The target is FlgN, a bacterial flagellar protein. The site is a largely helical surface mixing exposed leucines with charged and polar side chains, and the binder is a 67-residue minibinder. Every structure and binding outcome here is computed, and none has been measured.

Target sequence: MPDSPTLLDLFAEDIGHANQLLQLVDEEFQALERRELPVLQQLLGAKQPLMQQLERNGRARAEILREAGVSLDREGLARYARERADGAELLARGDELGELLERCQQANLRNGRIIRANQASTGSLLNILRGQDAPSLYDSRGGTASSSRQRPLSQA

Starting binder sequence: SEEEALFIAYAYYRPADRYEDMTKEEIEEAIEKLKEILEEIDDDDPVGKLIVKDAISHFSFFYKKFL

Backbone model:
Amino acid sequence: MPDSPTLLDLFAEDIGHANQLLQLVDEEFQALERRELPVLQQLLGAKQPLMQQLERNGRARAEILREAGVSLDREGLARYARERADGAELLARGDELGELLERCQQANLRNGRIIRANQASTGSLLNILRGQDAPSLYDSRGGTASSSRQRPLSQA
Amino acid sequence: SEEEALFIAYAYYRPADRYEDMTKEEIEEAIEKLKEILEEIDDDDPVGKLIVKDAISHFSFFYKKFL
Repeated sequence: MPDSPTLLDLFAEDIGHANQLLQLVDEEFQALERRELPVLQQLLGAKQPLMQQLERNGRARAEILREAGVSLDREGLARYARERADGAELLARGDELGELLERCQQANLRNGRIIRANQASTGSLLNILRGQDAPSLYDSRGGTASSSRQRPLSQA
Repeated sequence: SEEEALFIAYAYYRPADRYEDMTKEEIEEAIEKLKEILEEIDDDDPVGKLIVKDAISHFSFFYKKFL
């Protein structure tokens, strides 16, 4: 058998990565509530490589399933596993990773709610403190606003 | 305070739960705008740089849905 990472290897790596990401996202929640910017800074640096590794390994798993001619979902994994000696373990690991990724998503949405609440309050505060120069990334339908050097409406 | 202004910037740039409403082109445009903002942040403001880098990573990761 080739020594390329197996589907089982990829699941095992990502179960570890997803557990670490979940812990970091939970710690991010506390840092957001407590406005602990140095802690948040540390967490920002730790999250980026985990997210990159999870994305890369997810593509590797999809390629294995695609080459086997099955769908890129649980049904496809079940068909891939059906005649393999390690099929039960594959399904168990796949389910474990899926549950962890769902927990990461829910934790991220939880943190997003704090950020969204702060955005509403922050917009008013920024207008009072700094006028209208605050950067805006989300306008209208969630697209980015262009930062504009257009002719100023007021001279100073 | 300066710490409060940085927290406000983090709250403003970090993507929230609205990825589902954005097109692929809008997400790519957001990433490019964030990269432009990153280039304008002073080299002696490492926290500001990290905030914008975190936003870029969240757009890149959560746009592609988990398998």

Each trial makes substitutions in the current lead, initially the starting binder, and is compared with it.

Problem: How does G48L+S60R look for binding?

Solution: Promising: predicted binding improves, and this becomes the current lead. Binder S60 only grazes target E55, whereas the longer, positive R60 forms a salt bridge with it. Binder position 48 has no stable target contact before or after. The bridge is a plausible cause, though neither substitution is tested alone.

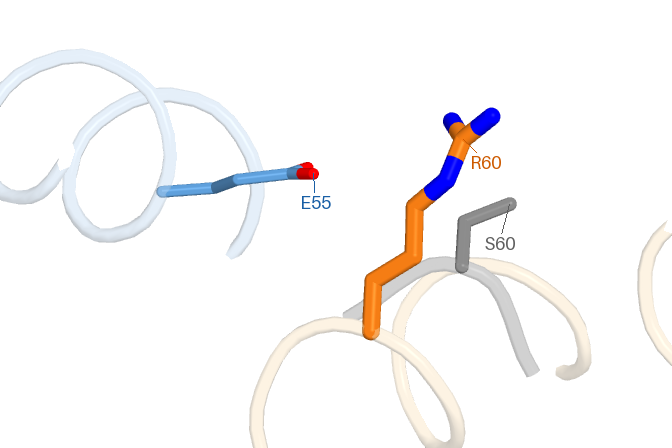
S60R beside target E55, with the old side chain gray, the new one orange and target residues blue. Only one of the repeated predictions is pictured each time, with dashes for its possible hydrogen bonds; the discussion ignores those that don't recur across predictions.

Problem: Is there any binding benefit from A11L+F62T?

Solution: Yes, a predicted benefit, and both substitutions are carried forward. In the binder's first helix, L11 keeps alanine's backbone hydrogen bond to target Q119 and adds packing against target I115, N118 and T122. Binder T62 gives up phenylalanine's packing on target C104, Q105 and N108, so the larger leucine may outweigh that loss.

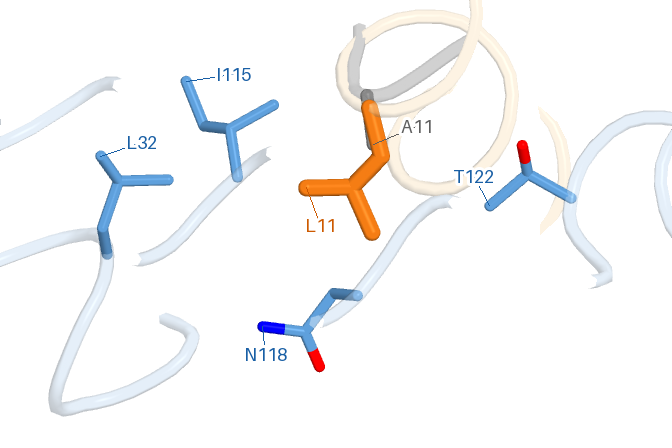
A11L with target L32, I115, N118 and T122.

Problem: Does the F7V+F59V variant enhance binding to the target?

Solution: No, predicted binding falls sharply, and no reliable pose emerges. In the current lead, binder F7 rests on target R35, L37 and L40, and binder F59 on target Y138. Valine is hydrophobic too, but probably too short to replace these rings.

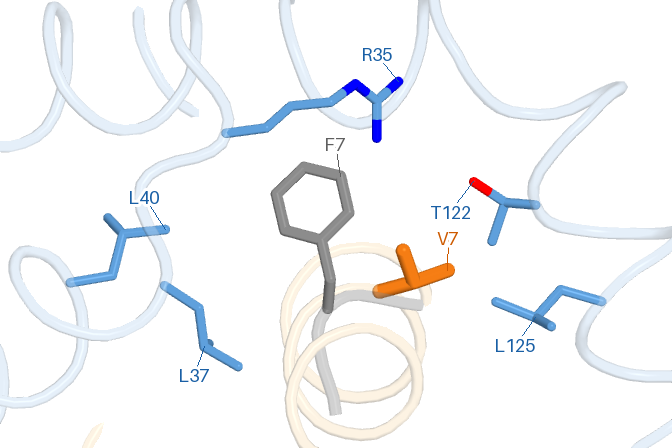
F7V with target R35, L37 and L40.

Problem: How would you characterise the effect of L6Y+R18F on binding?

Solution: Neutral: predicted binding is about the same, so the current lead stays. Binder Y6 reaches target L37 as the pose shifts. Binder F18 removes a positive charge near target R116 and still packs on target Y138, but loses arginine's hydrogen bond to target Q119. Gains and losses may cancel.

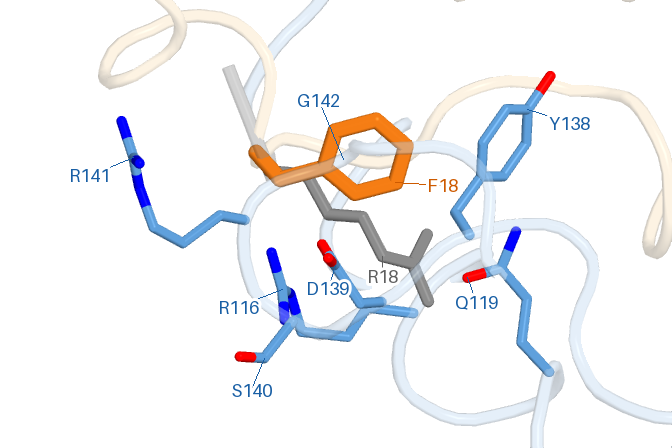
R18F with target R116, Q119, Y138 and G142.

Problem: How does L50F+D54N look for binding?

Solution: Poor; predicted binding deteriorates greatly, leaving the pose uncertain. In the binder's fourth helix, L50 packs against target L44 and Q48, while D54 pairs with target K47. Asparagine would ease repulsion from target E28 but forfeit the salt bridge, and phenylalanine may crowd leucine's place.

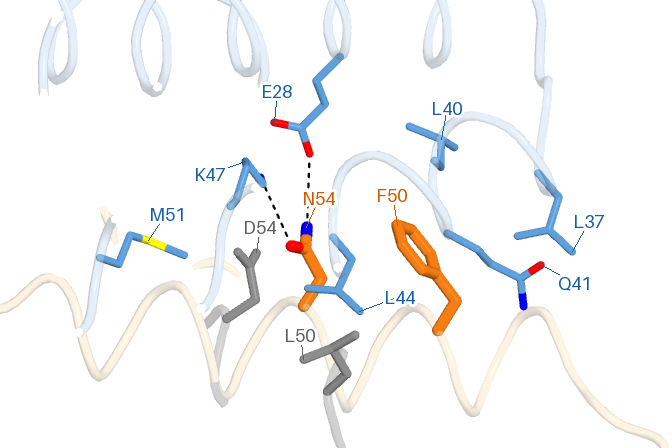
L50F+D54N with target E28, L44 and K47.

Problem: Is there any binding benefit from R14Q+E20K?

Solution: None; the pair is a large predicted liability. Binder R14, in a loop, makes a salt bridge with target E28 and hydrogen bonds to target N108 and Q119. Neutral Q14 retains only the packing on target I115, and binder K20 loosens contact with target L109. Losing arginine's polar network is a likely contributor.

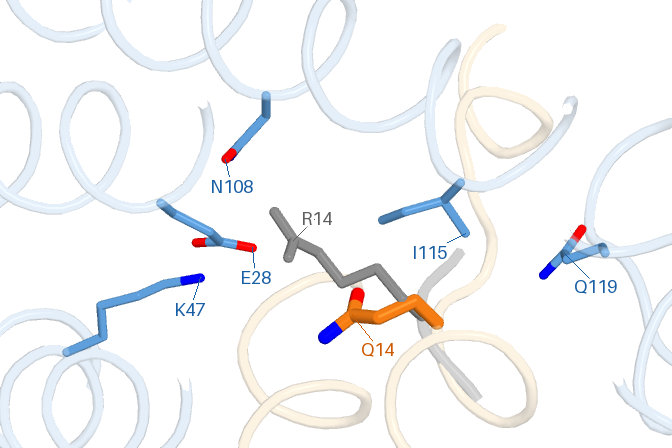
R14Q with target E28, K47, N108, I115 and Q119.

Problem: Does the R18F+T62F+F66I variant enhance binding?

Solution: No, predicted binding is essentially unaltered, and the current lead stands. Binder F62 regains packing on target C104, Q105 and N108, but binder F18 has no lasting contact here. Binder I66, like the phenylalanine before it, only brushes the target. The restored packing may merely offset losses at position 18.

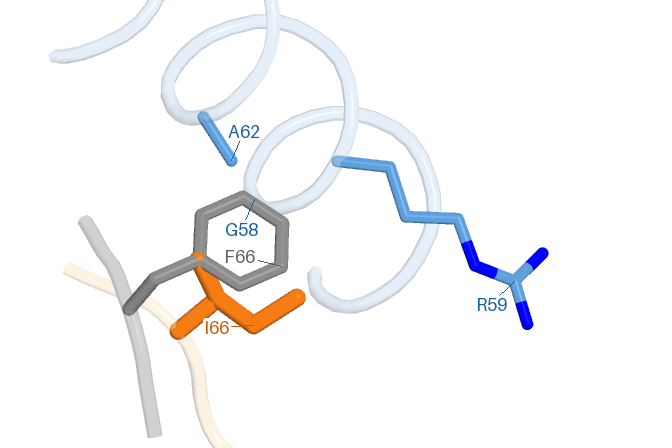
F66I with target G58, R59 and A62, the old binder laid onto the new pose.

Problem: What is the effect of I8V+R14M+L50M on binding?

Solution: Unfavourable: predicted binding suffers badly, with no dependable pose. Valine shortens binder I8, which lies against target T122, L125 and L126. Methionine cannot reproduce binder R14's salt bridge to target E28, and it is more flexible than binder L50 against target L44. Any of these could contribute.

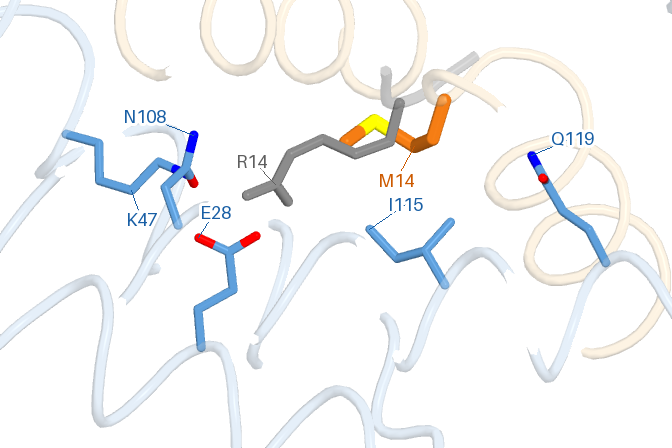
R14M with target E28, K47, N108, I115 and Q119.

Problem: How does Y13D+E20K look for binding?

Solution: Poor; predicted binding is far weaker, and the complex cannot be placed reliably. Binder Y13 packs on target L126, a hydrophobic neighbour that probably suits charged aspartate badly. The charge reversal at binder position 20, beside target L109, also features in the R14Q+E20K decline and may share responsibility.

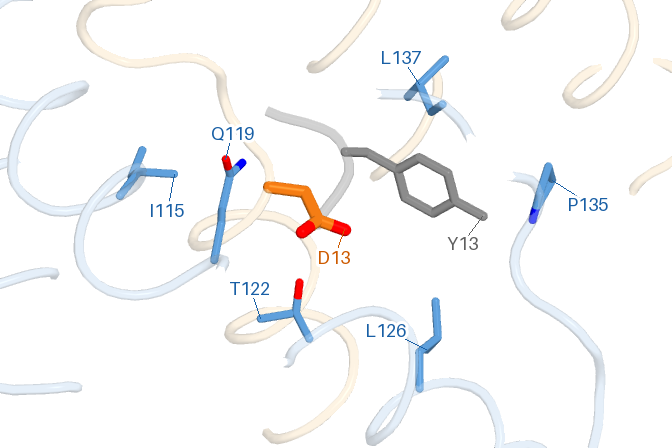
Y13D with target L126, P135 and L137, the variant laid onto the earlier design's pose.

Problem: Is there any binding benefit from A9M+S57G?

Solution: None; predicted binding weakens. Binder M9, though larger, loses alanine's contact with target L126. Binder G57 drops serine's hydrogen bond to target Q48 and most of its contact with target M51. Glycine may also loosen the fourth helix.

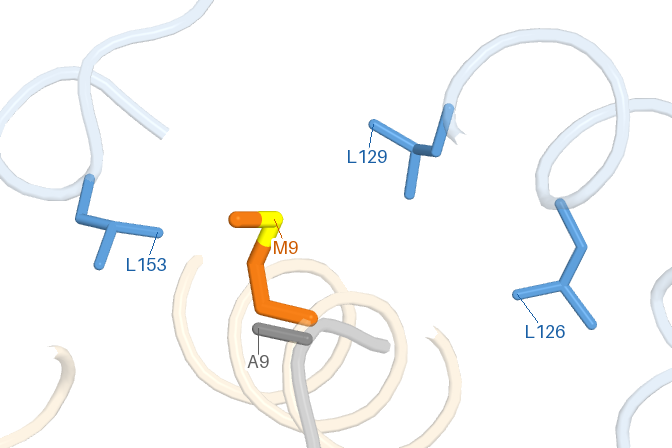
A9M with target L126, L129 and L153.

Problem: Does the R18F+F59A+F66I variant enhance binding?

Solution: No, it reduces predicted binding. Binder F18 packs on target Y138 and binder I66 on target G98 and L101, but binder A59 loses phenylalanine's contact with target Y138. The other two substitutions also appear in a neutral trial, so suspicion falls on F59A, although that trial includes T62F.

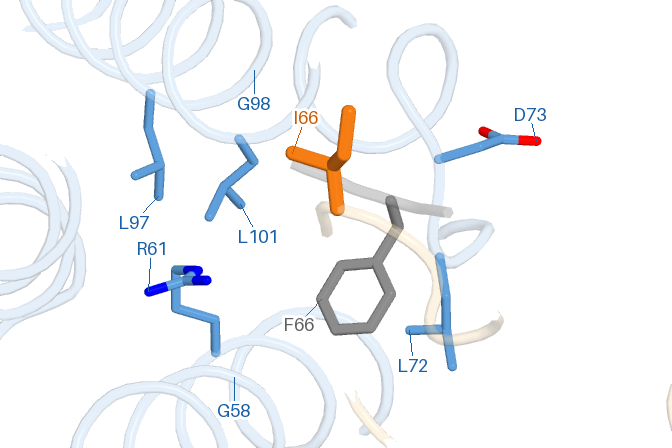
F66I with target R61, G98 and L101.

Problem: How would you characterise the effect of F7L+F59Y on binding?

Solution: Unfavourable: predicted binding drops steeply. Binder L7 only skims target L32 and R35, losing phenylalanine's packing on target L37 and L40. Binder Y59 keeps a ring, yet no longer holds target Y138. Even conservative changes seem costly at one or both positions.

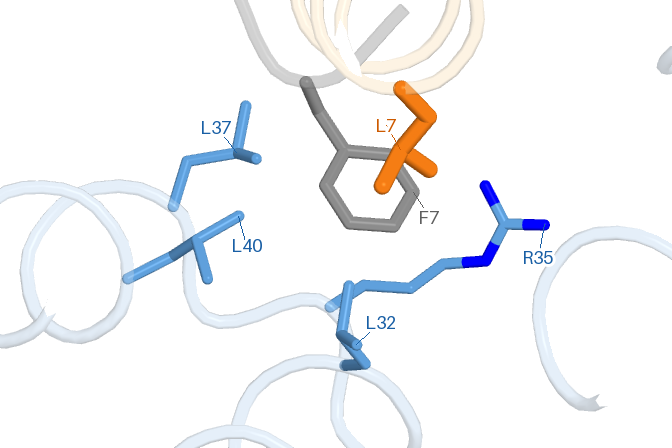
F7L with target L32, R35, L37 and L40.

Problem: How does R18F+I37V+H58V look for binding?

Solution: Promising: predicted binding improves, making this the current lead. Binder F18 lies on target Y138 and G142, with no charge to repel target R116, and binder E26 gains a salt bridge to target R141. However, binder V37 loses packing on target P135, and binder V58 loses histidine's hydrogen bonds to target K47 and N108. The contacts do not fully explain the gain, and R18F brings none in its other combinations.

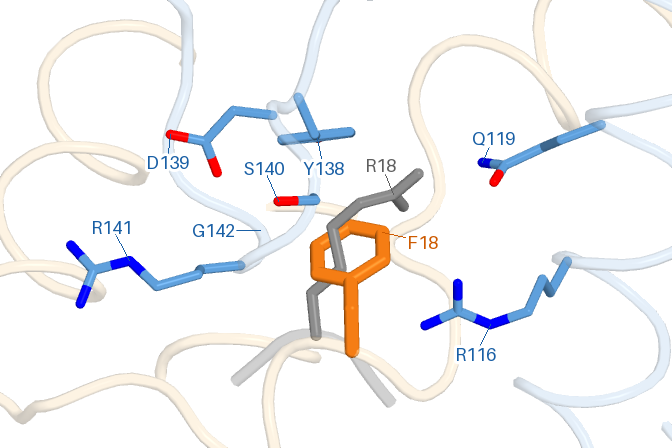
R18F with target R116, Y138, R141 and G142.

Problem: Is there any binding benefit from L6I+R14E+E20Y?

Solution: None; this is a severe predicted liability, with no trustworthy pose. Binder L6 hardly meets the target, while binder E20 touches target L109. Binder R14 now hydrogen bonds to the backbone of target N108 and packs on target I115. Glutamate's shorter side chain cannot donate that bond, which may explain part of the loss.

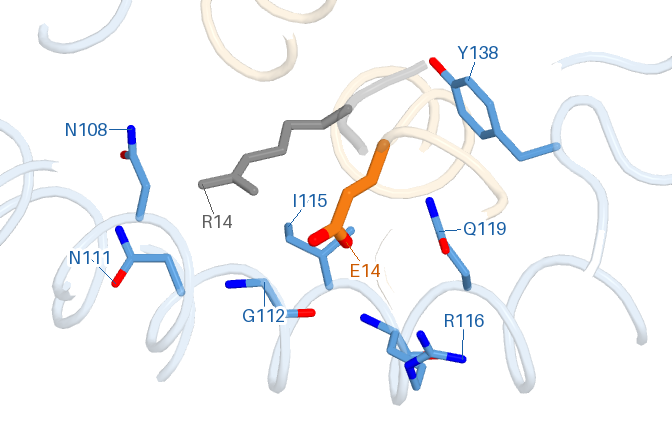
R14E with target N108, I115 and Q119, the variant laid onto the earlier design's pose.

Problem: Does the P15E+L50F variant enhance binding?

Solution: No, it greatly reduces predicted binding, and the pose is unresolved. Binder L50 sits against target L44, G45 and Q48, where a ring may be too bulky. Binder P15 makes little contact, but its rigidity may shape the loop carrying R14.

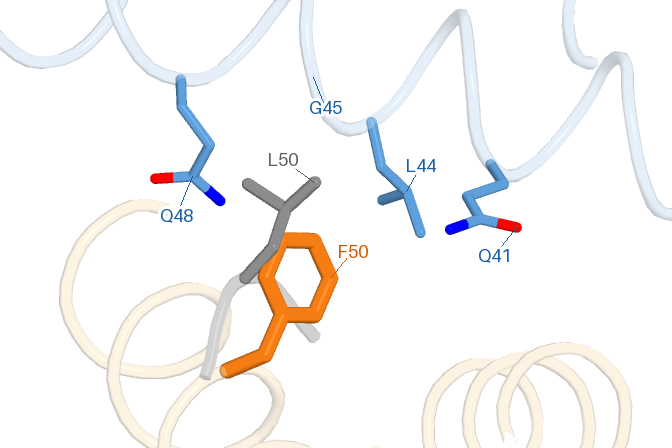
L50F with target Q41, L44, G45 and Q48.

Problem: What is the effect of A9L+K33E on binding?

Solution: Neutral: predicted binding barely changes, so neither substitution is kept. Binder L9 packs on target L153 and Q155, and binder E33 on target T144, where the old residues only grazed the target's tail. Meanwhile binder L11 loses its backbone hydrogen bond to target Q119, perhaps offsetting those gains.

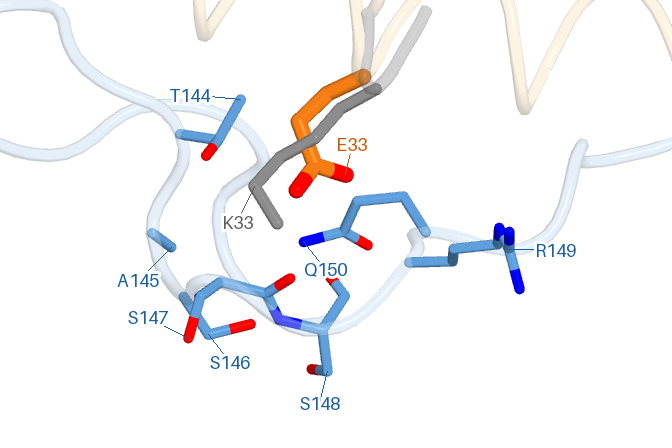
K33E with target T144, S146 and Q150.

The best design overall combines A11L+R18F+I37V+G48L+H58V+S60R+F62T. It is predicted to bind far better than the starting binder, with a confidently modelled interface.

Final binder sequence: SEEEALFIAYLYYRPADFYEDMTKEEIEEAIEKLKEVLEEIDDDDPVLKLIVKDAISVFRFTYKKFL

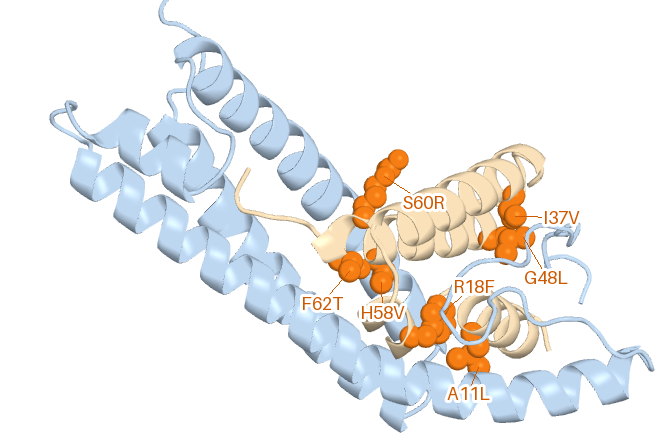
The final complex, with the target pale blue, the binder pale orange and side chains that differ from the start as orange spheres.

What does this target want from a binder? The predictions favor hydrophobic packing along its helices: binder F7 against target L37 and L40, L11 against target I115 and T122, and L50 against target L44. Binder F61 and F66 extend the packing toward target L21 and L97, respectively. The target's loop around L137 and Y138 is met by aromatic rings at binder positions 12, 13, 18 and 59.

The favored polar contacts include binder Y10 to target E28, R14 to the backbone of target N108, D17 to target R116, D54 to target K47, and S57 to target Q48.

The predictions argue against replacing binder F7, R14 or F59, and against L50F and E20K. Every variant carrying one of these changes fares worse, though always with other substitutions present, so the individual costs remain inferences.